# Mutating a minibinder against a Fulvivirga STAS/SEC14 domain protein

The starting design is a 74-residue minibinder that rests its third and fourth helices against a STAS/SEC14 domain-containing protein from Fulvivirga. All structures and binding effects described here are computed, not measured.

Target sequence: MNAEIETPITRLYAISNGTSLNFDPSGPYLIASWLGFAMSEEFRSFLDKSIGLIEEKVKEHGKLGWISDFREGKAVLDEDVQWATENWNSRASEAGLQYNALIIPENLFLGLAANDYKETTEQVEGIVVKRFKDIESARVWLSEVLNN

Starting design: SDESEEELQSMSVRELRERASSLLRELRGRGVGEGDSNYRLAKRIFDELGDDEDDREAYIFIIRVLLEERAKRQ

In silico complex, binder last:
């Protein structure tokens, strides 16, 4: 009947390990749900594909947030984080993205030391990046910044 | 020789561990060490793994990362 009306999240695409990009119109946000491990080619092509969708959703809705959900992720290579910071962030910003919420659990193997990861992410210009422990705090923040 | 994804998926967890260990030693012997971030990540993960089937995915990832690092130096 109507029990599921309140969660209209749509899967846009997924790669073979189940990592997926999803759209939540309530934000609106794109949600990258990361699973397991990804080699550089998989990681970078996943994010490359997102650029056209960012542009599309910004045009359709006038605003857009991004959630990088690593709760089920296990590792990201240092060079891929650096690539995302130096390459993808710039293109995402040009496509209209301004806010990126990172959900990083304590048990995630990162290719960076924790301090290097945080410092690299917080130095990105054009996109405001903030770290959260859970999706609810990320949604609260995005609601605040997208609706001001 | 570089294993394909299909070949890696056919190996036992014990075989995967031995392969990852061998690649770590080989790359260290070539002068790839703690200064290489991909080697460092692979080593950190490897040091936390055991002989559990739950470790399979991590061993395959380590092997793939180390094989790519080896290929870059040819």
């Amino acid at each position: 009947m109507n029990a599921e009306i309140e969660t209209p999240i749509t899967r846009l695409y997924a790669i073979s390990n189940g990592t997926s990009l999803n759209f939540d119109p309530s934000g609106p946000y794109l949600i990258a749900s990361w699973l397991g491990f990804a080699m550089s080619e998989e990681f970078r092509s996943f994010l490359d594909k997102s650029i056209g969708l960012i542009e599309e959703k910004v045009k359709e809705h006038g605003k857009l947030g991004w959630i990088s959900d690593f709760r089920e992720g296990k590792a990201v290579l240092d060079e891929d984080v650096q690539w995302a910071t130096e390459n993808w962030n710039s293109r995402a910003s040009e496509a209209g993205l301004q806010y990126n919420a990172l959900i990083i659990p304590e048990n995630l193997f990162l290719g960076l030391a924790a301090n290097d990861y945080k410092e690299t992410t917080e130095q990105v210009e054009g996109i405001v990046v903030k770290r959260f422990k859970d999706i609810e705090s990320a949604r609260v923040w995005l609601s605040e910044v997208l609706n001001n | 020789s570089d294993e394909s994804e299909e070949e890696l998926q056919s190996m036992s967890v014990r075989e995967l561990r031995e392969r990852a260990s061998s690649l770590l030693r080989e790359l260290r012997g070539r002068g790839v060490g703690e200064g290489d971030s991909n080697y460092r990540l692979a080593k950190r993960i490897f040091d936390e793994l055991g002989d559990d089937e739950d470790d399979r995915e991590a061993y395959i990832f380590i092997i793939r990362v180390l094989l790519e690092e080896r290929a870059k130096r040819q």

On binder helix 4, Phe61 lies against the target's hydrophobic loop residues Phe37, Met39 and Leu77. Around it, binder Glu57 and Ala58 meet Phe37, Val65 meets Met39 and Leu77, and Arg64 and Glu68 flank Met39. Binder Arg64 and Lys72 form salt bridges with target Glu42 and Glu79, respectively, while binder Glu69 puts a like charge near Glu79.

On binder helix 3, Ser37 touches target Asp78, Asn38 hydrogen-bonds to target Glu79, Leu41 leans on target Leu77, and Ile45 and Glu48 meet target Phe109.

## Design 1: R40H, I45L, F61M, E68D

Q: What do R40H, I45L, F61M and E68D together mean for binding?

A: Greatly reduced binding is predicted. No reliable pose emerges, so the new contacts are unknown. Trading binder Phe61's flat ring for a flexible methionine may loosen the fit against target Phe37, Met39 and Leu77, though no mutation is isolated.

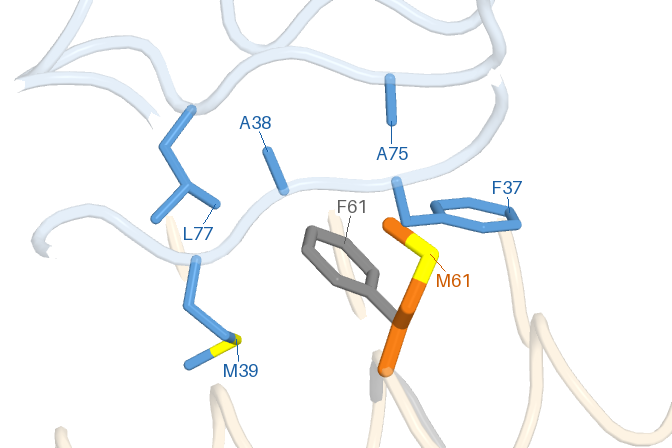
F61M overlaid on the earlier pose near target Phe37, Met39 and Leu77, with the old side chain gray, the new one orange and target residues blue. Throughout, dashed lines are the polar contacts of just the one model drawn; the description keeps to bonds found in a majority of the models.

## Design 2: V65A

Q: What is the net effect of V65A on the working design?

A: A net loss in predicted binding. Binder Val65 reaches target Met39 and Leu77, whereas alanine only grazes Leu77, and binder Glu68 also loses Met39. Helix 3 gains contacts with target Leu110 and Gly111, apparently too little to offset the thinner packing in this setting.

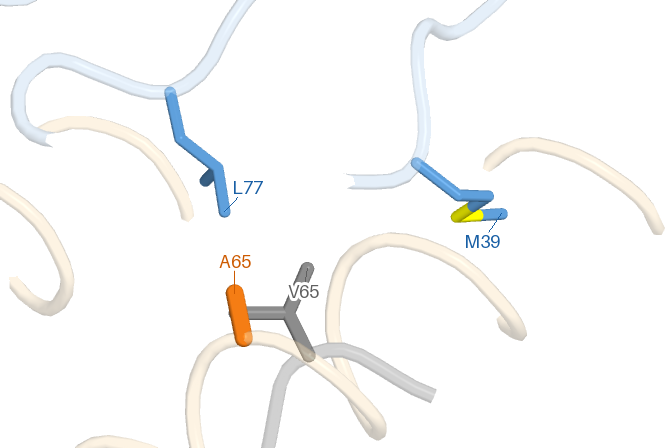
V65A beside target Met39 and Leu77.

## Design 3: N38L, F61I, R64W, V65L

Q: Is a design with N38L, F61I, R64W and V65L expected to keep, gain or lose binding?

A: It is expected to lose a great deal, and it cannot be placed with confidence. Leucine cannot reproduce binder Asn38's hydrogen bond to target Glu79, nor tryptophan Arg64's salt bridge to target Glu42. Reshaping the hydrophobic centre may add to the cost.

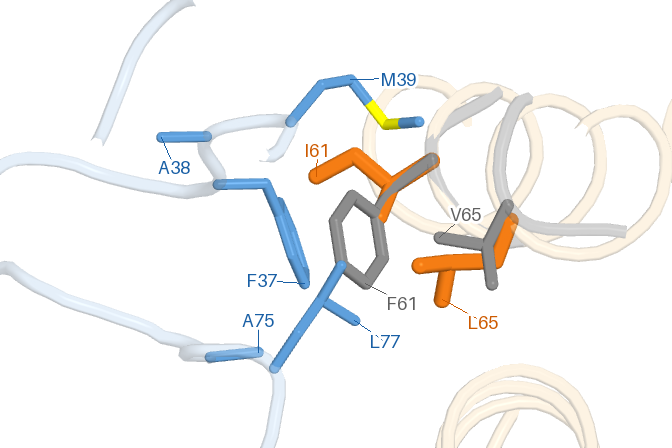
F61I and V65L overlaid on the earlier pose near target Phe37, Met39 and Leu77.

## Design 4: S37T, I45S, E48K, E57Q

Q: I'm considering ordering the design with S37T, I45S, E48K and E57Q. Should it bind better or worse than the working design?

A: Far worse, by prediction. Its pose is uncertain. Binder Ile45 and Glu48 both lie against target Phe109, and a small polar serine at 45 plausibly covers that ring poorly.

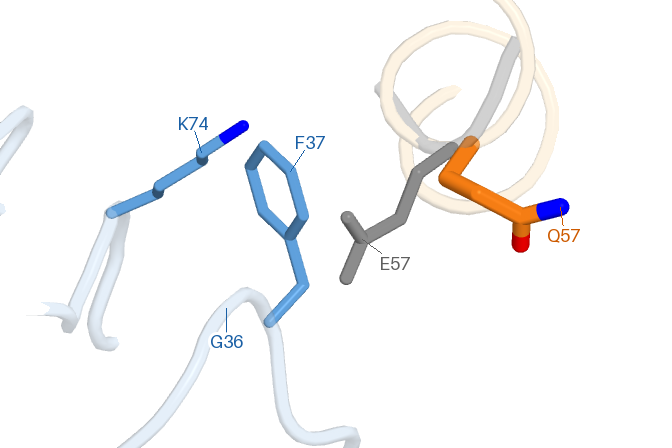
E57Q overlaid on the earlier pose near target Gly36, Phe37 and Lys74.

## Design 5: I45S, F61W, R64N, K72A

Q: Do I45S, F61W, R64N and K72A add up to a gain in affinity?

A: No, predicted affinity falls sharply, with no dependable pose. The binder gives up the positive charges that pair with target Glu42 and Glu79, along with Ile45's hydrophobic bulk. Tryptophan may also be too large for Phe61's place.

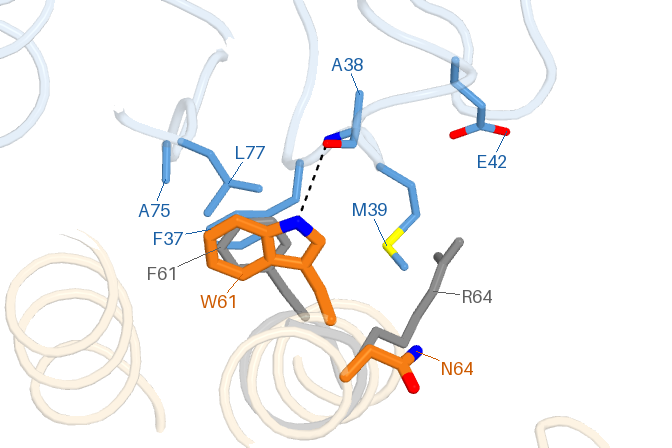
F61W and R64N with target Phe37, Met39, Glu42 and Leu77.

## Design 6: N38H, R40D, A58M, F61L

Q: How would you summarise the consequence of N38H, R40D, A58M and F61L?

A: Much weaker modelled binding. With the pose unresolved, any explanation is inference: binder Asp40 could repel target Asp78, Met58 could crowd target Phe37, and Leu61 offers less surface than the ring it replaces.

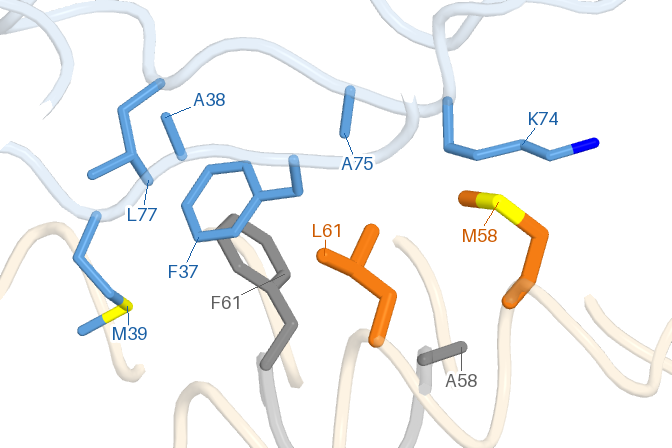
F61L and A58M with target Phe37, Met39 and Leu77.

## Design 7: E48F, E57M, A58G, F61G

Q: What is the overall effect of E48F, E57M, A58G and F61G?

A: A large net loss in computed binding, and no trustworthy placement. Glycines at binder positions 58 and 61 remove side chains that meet target Phe37, and their flexibility may also destabilise helix 4.

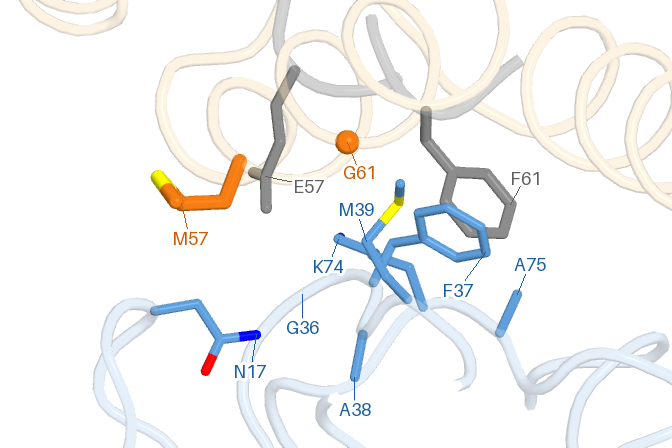
F61G and E57M with target Phe37, Met39 and Lys74.

## Design 8: S37D, I45V, E48D, R64V

Q: Could you tell me whether S37D, I45V, E48D and R64V are likely to preserve, strengthen or weaken binding?

A: They are predicted to weaken it greatly. Binder Asp37 sets a negative charge beside target Asp78, and Val64 touches target Met39 but cannot pair with Glu42. The shorter Val45 and Asp48 both leave target Phe109, with Val45 meeting target Phe37 instead. Poorer charge matching and lost packing probably both contribute.

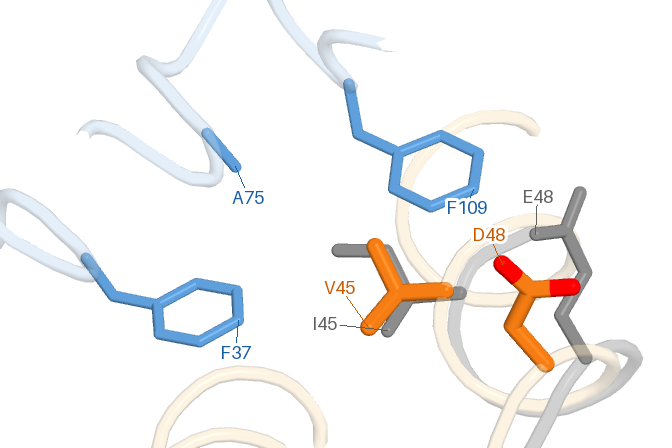
I45V and E48D with target Phe37, Ala75 and Phe109.

## Design 9: E48F

Q: Before I order E48F, should it bind better or worse than the working design?

A: Worse; predicted binding drops. Binder Phe48 rests on target Phe109 just as the glutamate does, so the contacts do not explain the loss. Bringing aromatic rings together is no guarantee of a gain.

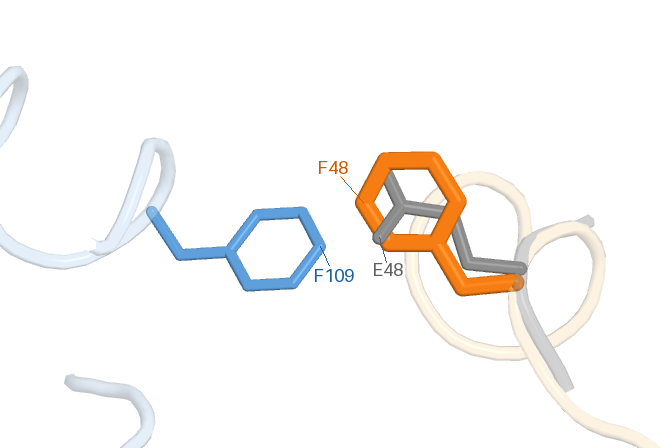
E48F beside target Phe109.

## Design 10: N38V, R44Q, V65F, E68F

Q: Is the combination of N38V, R44Q, V65F and E68F a gain-of-affinity change?

A: No, computed affinity is far lower, and no convincing pose is found. Phenylalanines replacing binder Val65 and Glu68 may overfill the space around target Met39, while valine cannot make Asn38's hydrogen bond to target Glu79.

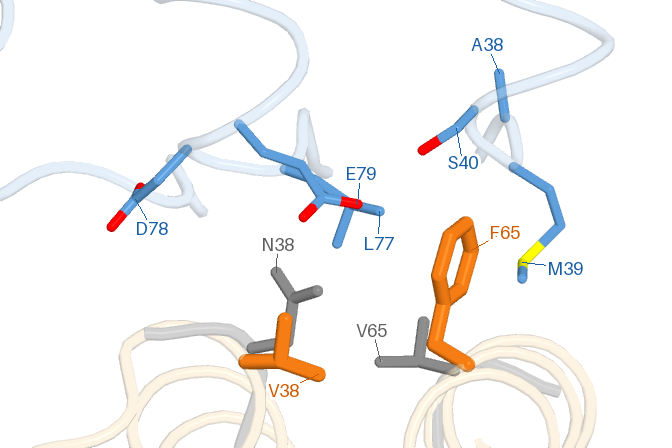
V65F and N38V overlaid on the earlier pose near target Met39, Leu77 and Glu79.

## Design 11: E48D, E57Q, V65G, E68D

Q: In brief, what do E48D, E57Q, V65G and E68D do to binding?

A: They reduce predicted binding severely, leaving the pose in doubt. Shortening binder residues 48, 65 and 68 plausibly withdraws packing from target Phe109, Leu77 and Met39. Glycine and aspartate also tend to suit helices poorly.

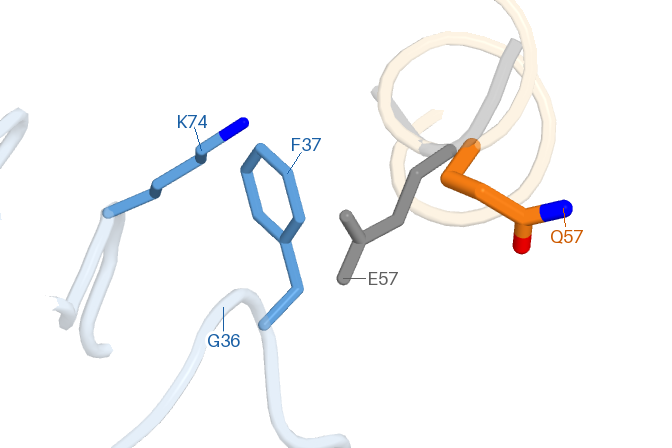
E57Q overlaid on the earlier pose beside target Gly36, Phe37 and Lys74.

## Design 12: E57D

Q: What is the net effect when the working design takes E57D?

A: A net gain in predicted binding. The shorter acid on helix 4 keeps its charge and its contact with target Phe37. Elsewhere, binder Arg44 gains a hydrogen bond to the backbone of target Leu110, while Lys72 loses its salt bridge to target Glu79. A small change in seating may be responsible, since the local contact offers no clear reason. E57D enters the working design.

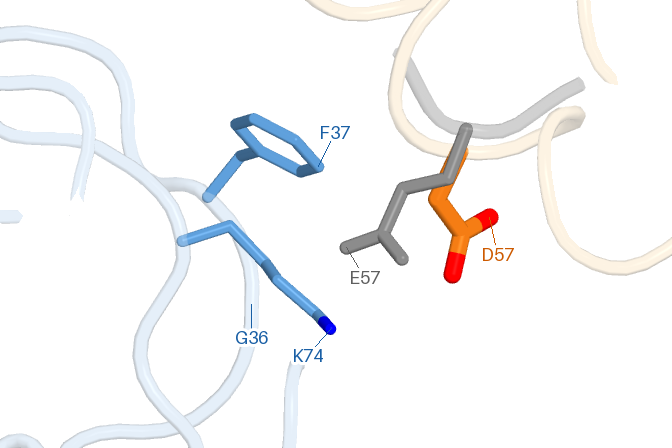
E57D with target Gly36, Phe37 and Lys74.

## Design 13: E5K, N38T, D51E, E68Q

Q: With E5K, N38T, D51E and E68Q added, is the binder expected to keep, gain or lose binding?

A: It is expected to gain. Binder Gln68 stays on target Met39, and Lys5 on helix 1 brushes target Glu42. Thr38 gives up the hydrogen bond to target Glu79, but Lys72 regains its salt bridge there and Val65 picks up packing on target Leu77. Binder loop residue 51 has no lasting contact either way. Shedding negative charge plausibly suits this acidic site, though no mutation can claim the credit alone. All four are carried forward.

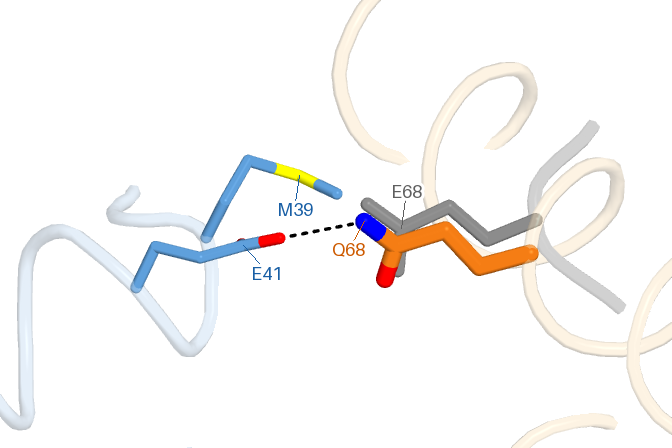
E68Q with target Met39 and Glu41.

## Design 14: L41V, R44Q, I45E, F61I

Q: If I order the design with L41V, R44Q, I45E and F61I, should I expect better or worse binding?

A: Far worse is the prediction, and the binder has no reliable placement. In the working design, Leu41, Arg44 and Ile45 all meet target Phe109. Trimming that cluster and putting a charge into it may spoil the patch, even as the binder loses its central Phe61 ring.

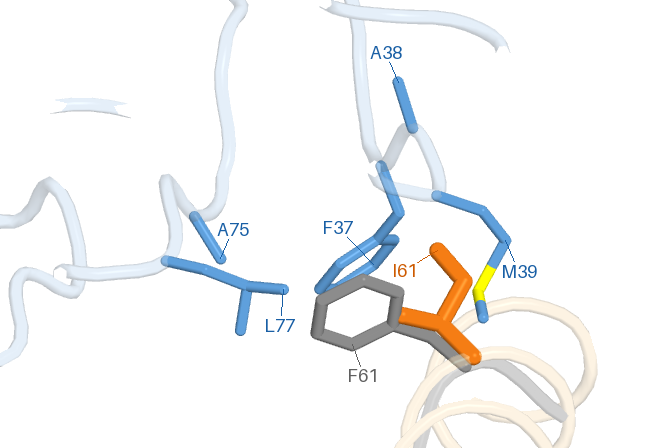
F61I overlaid on the earlier pose near target Phe37, Met39, Ala75 and Leu77.

## Design 15: R44I, F61L, Q68N, K72L

Q: Do R44I, F61L, Q68N and K72L raise affinity?

A: No, modelled affinity drops steeply, and the pose is unsettled. Hydrophobic side chains cannot replace binder Arg44's hydrogen bond to the target Leu110 backbone or Lys72's salt bridge to target Glu79. Leucine may also underfill Phe61's site.

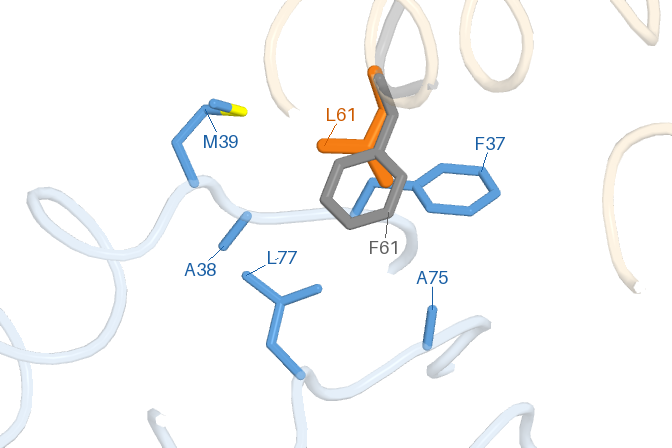
F61L overlaid on the earlier pose near target Phe37, Met39, Ala75 and Leu77.

## Design 16: S4T, Q9E, L49A, V65A

Q: What is the binding consequence of S4T, Q9E, L49A and V65A?

A: Enhanced binding is predicted. Binder positions 4, 9 and 49 make no steady contact before or after. Ala65 keeps target Met39 but releases Leu77, and Arg44 loses its hydrogen bond to target Leu110. Meanwhile, binder Phe61 gains target Ala38 and Val76, and Ile45 gains target Phe37.

The smaller residue may let Phe61 settle more closely. Yet V65A alone lowers predicted binding in the starting design, so either its effect depends on context or its companions outweigh it. All four mutations join the working design.

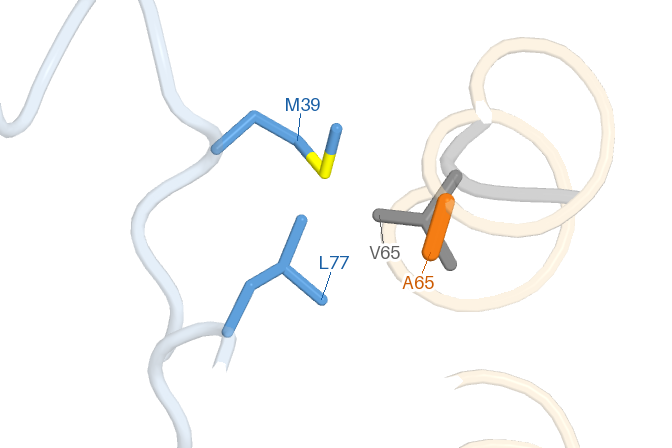
V65A with target Met39 and Leu77.

## Design 17: K5E, A58G, F61Y, R64K

Q: On balance, what do K5E, A58G, F61Y and R64K do to binding?

A: They bring a large predicted loss. In the working design, Lys5 and Arg64 both form salt bridges with target Glu42, and neither Glu5 nor Lys64 does so. Binder Tyr61 loses target Ala38 and Val76, Gly58 only skims target Phe37, and Asp57 and Gln68 also lose contacts. Charge pairing and close fit seem to suffer together.

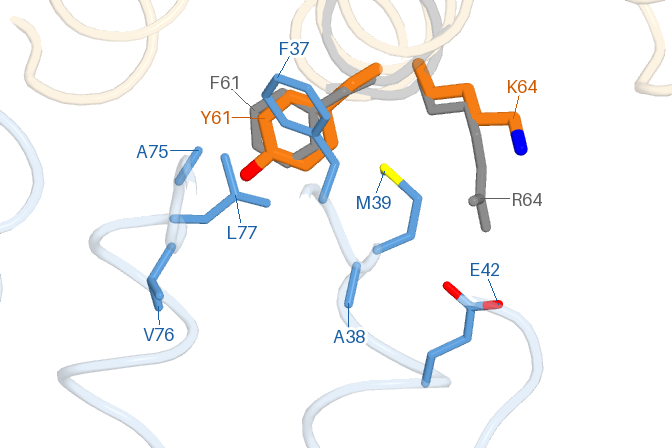
F61Y and R64K with target Phe37, Met39, Glu42 and Leu77.

## Design 18: S37K, L41F, Q68R, E69K

Q: May I ask whether the design with S37K, L41F, Q68R and E69K is likely to keep, gain or lose binding?

A: It is predicted to lose heavily, despite new contacts. Binder Phe41 extends to target Ala75, Leu110 and Gly111, Arg68 pairs with target Glu79 and Asp80, and the new lysines make little or no contact. However, Arg68 leaves target Met39 and approaches the target's own Arg44, a like charge, while binder Phe61 loses target Val76. These costs may matter, but they do not fully explain so large a drop.

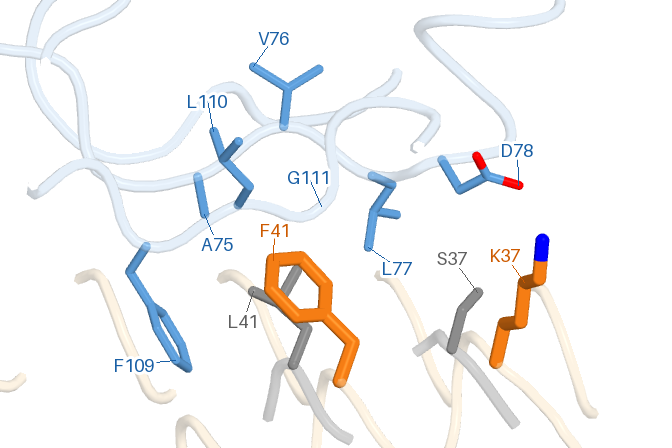
L41F and S37K with target Leu77, Asp78, Phe109 and Leu110.

## Design 19: S10A, I45L, Y59L, L67M

Q: I'm weighing an order for S10A, I45L, Y59L and L67M. Is that better or worse than the working design?

A: Neither; predicted binding is about the same. Binder positions 10, 59 and 67 remain without steady contacts. Leu45 keeps target Phe37 but leaves Phe109, as do binder Leu41 and Arg44, suggesting that some of this packing is dispensable. These mutations are not carried forward.

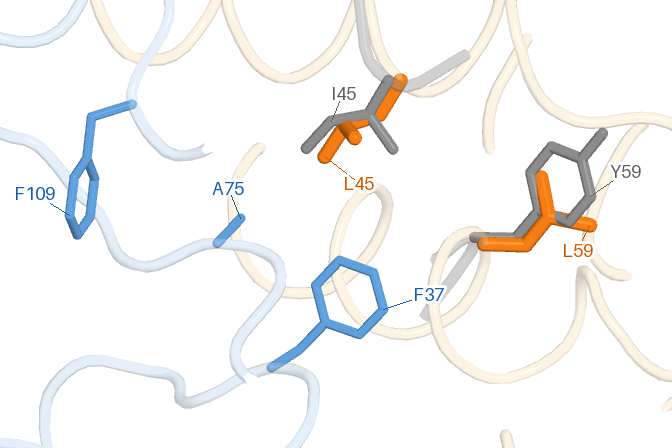
I45L and Y59L with target Phe37, Ala75 and Phe109.

## The final design and what the target wants

The best design overall is design 16, which carries S4T, E5K, Q9E, N38T, L49A, D51E, E57D, V65A and E68Q. It is predicted to bind far better than the start, with a confidently modelled interface.

Final sequence: SDETKEELESMSVRELRERASSLLRELRGRGVGEGDSTYRLAKRIFDEAGEDEDDRDAYIFIIRALLQERAKRQ

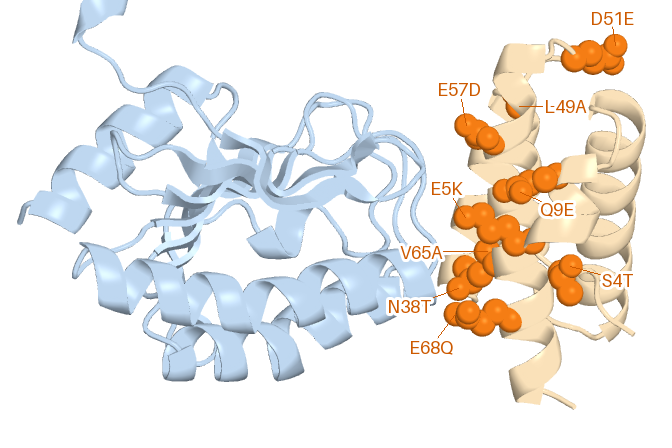
The final complex, with the target pale blue, the binder pale orange and side chains that differ from the start as orange spheres.

The predictions favor a closely fitted hydrophobic centre, with binder Phe61 between target residues 37–39 and 75–77. Every design replacing it fares far worse, although none changes it alone. Around it they favor compact side chains: Asp57, the only improvement isolated as a single mutation, Ala58 and, in the final context, Ala65. On helix 3, aliphatic Leu41 and Ile45 and the long chains of Arg44 and Glu48 cover target Phe109, with some latitude at position 45.

At the acidic rim, the predictions favor binder Lys5 and Arg64 for target Glu42, Lys72 for target Glu79, and a neutral Gln68 that lies on target Met39 while hydrogen-bonding to Ser40 and Glu79.

They disfavor phenylalanine at binder position 48. On the weaker evidence of combined mutations, they also disfavor glycine in helix 4, bulky residues at 41, 58 or 65, polar residues at 45, and acids near target Asp78. Extra positive charge or extra contacts do not by themselves ensure better predicted binding.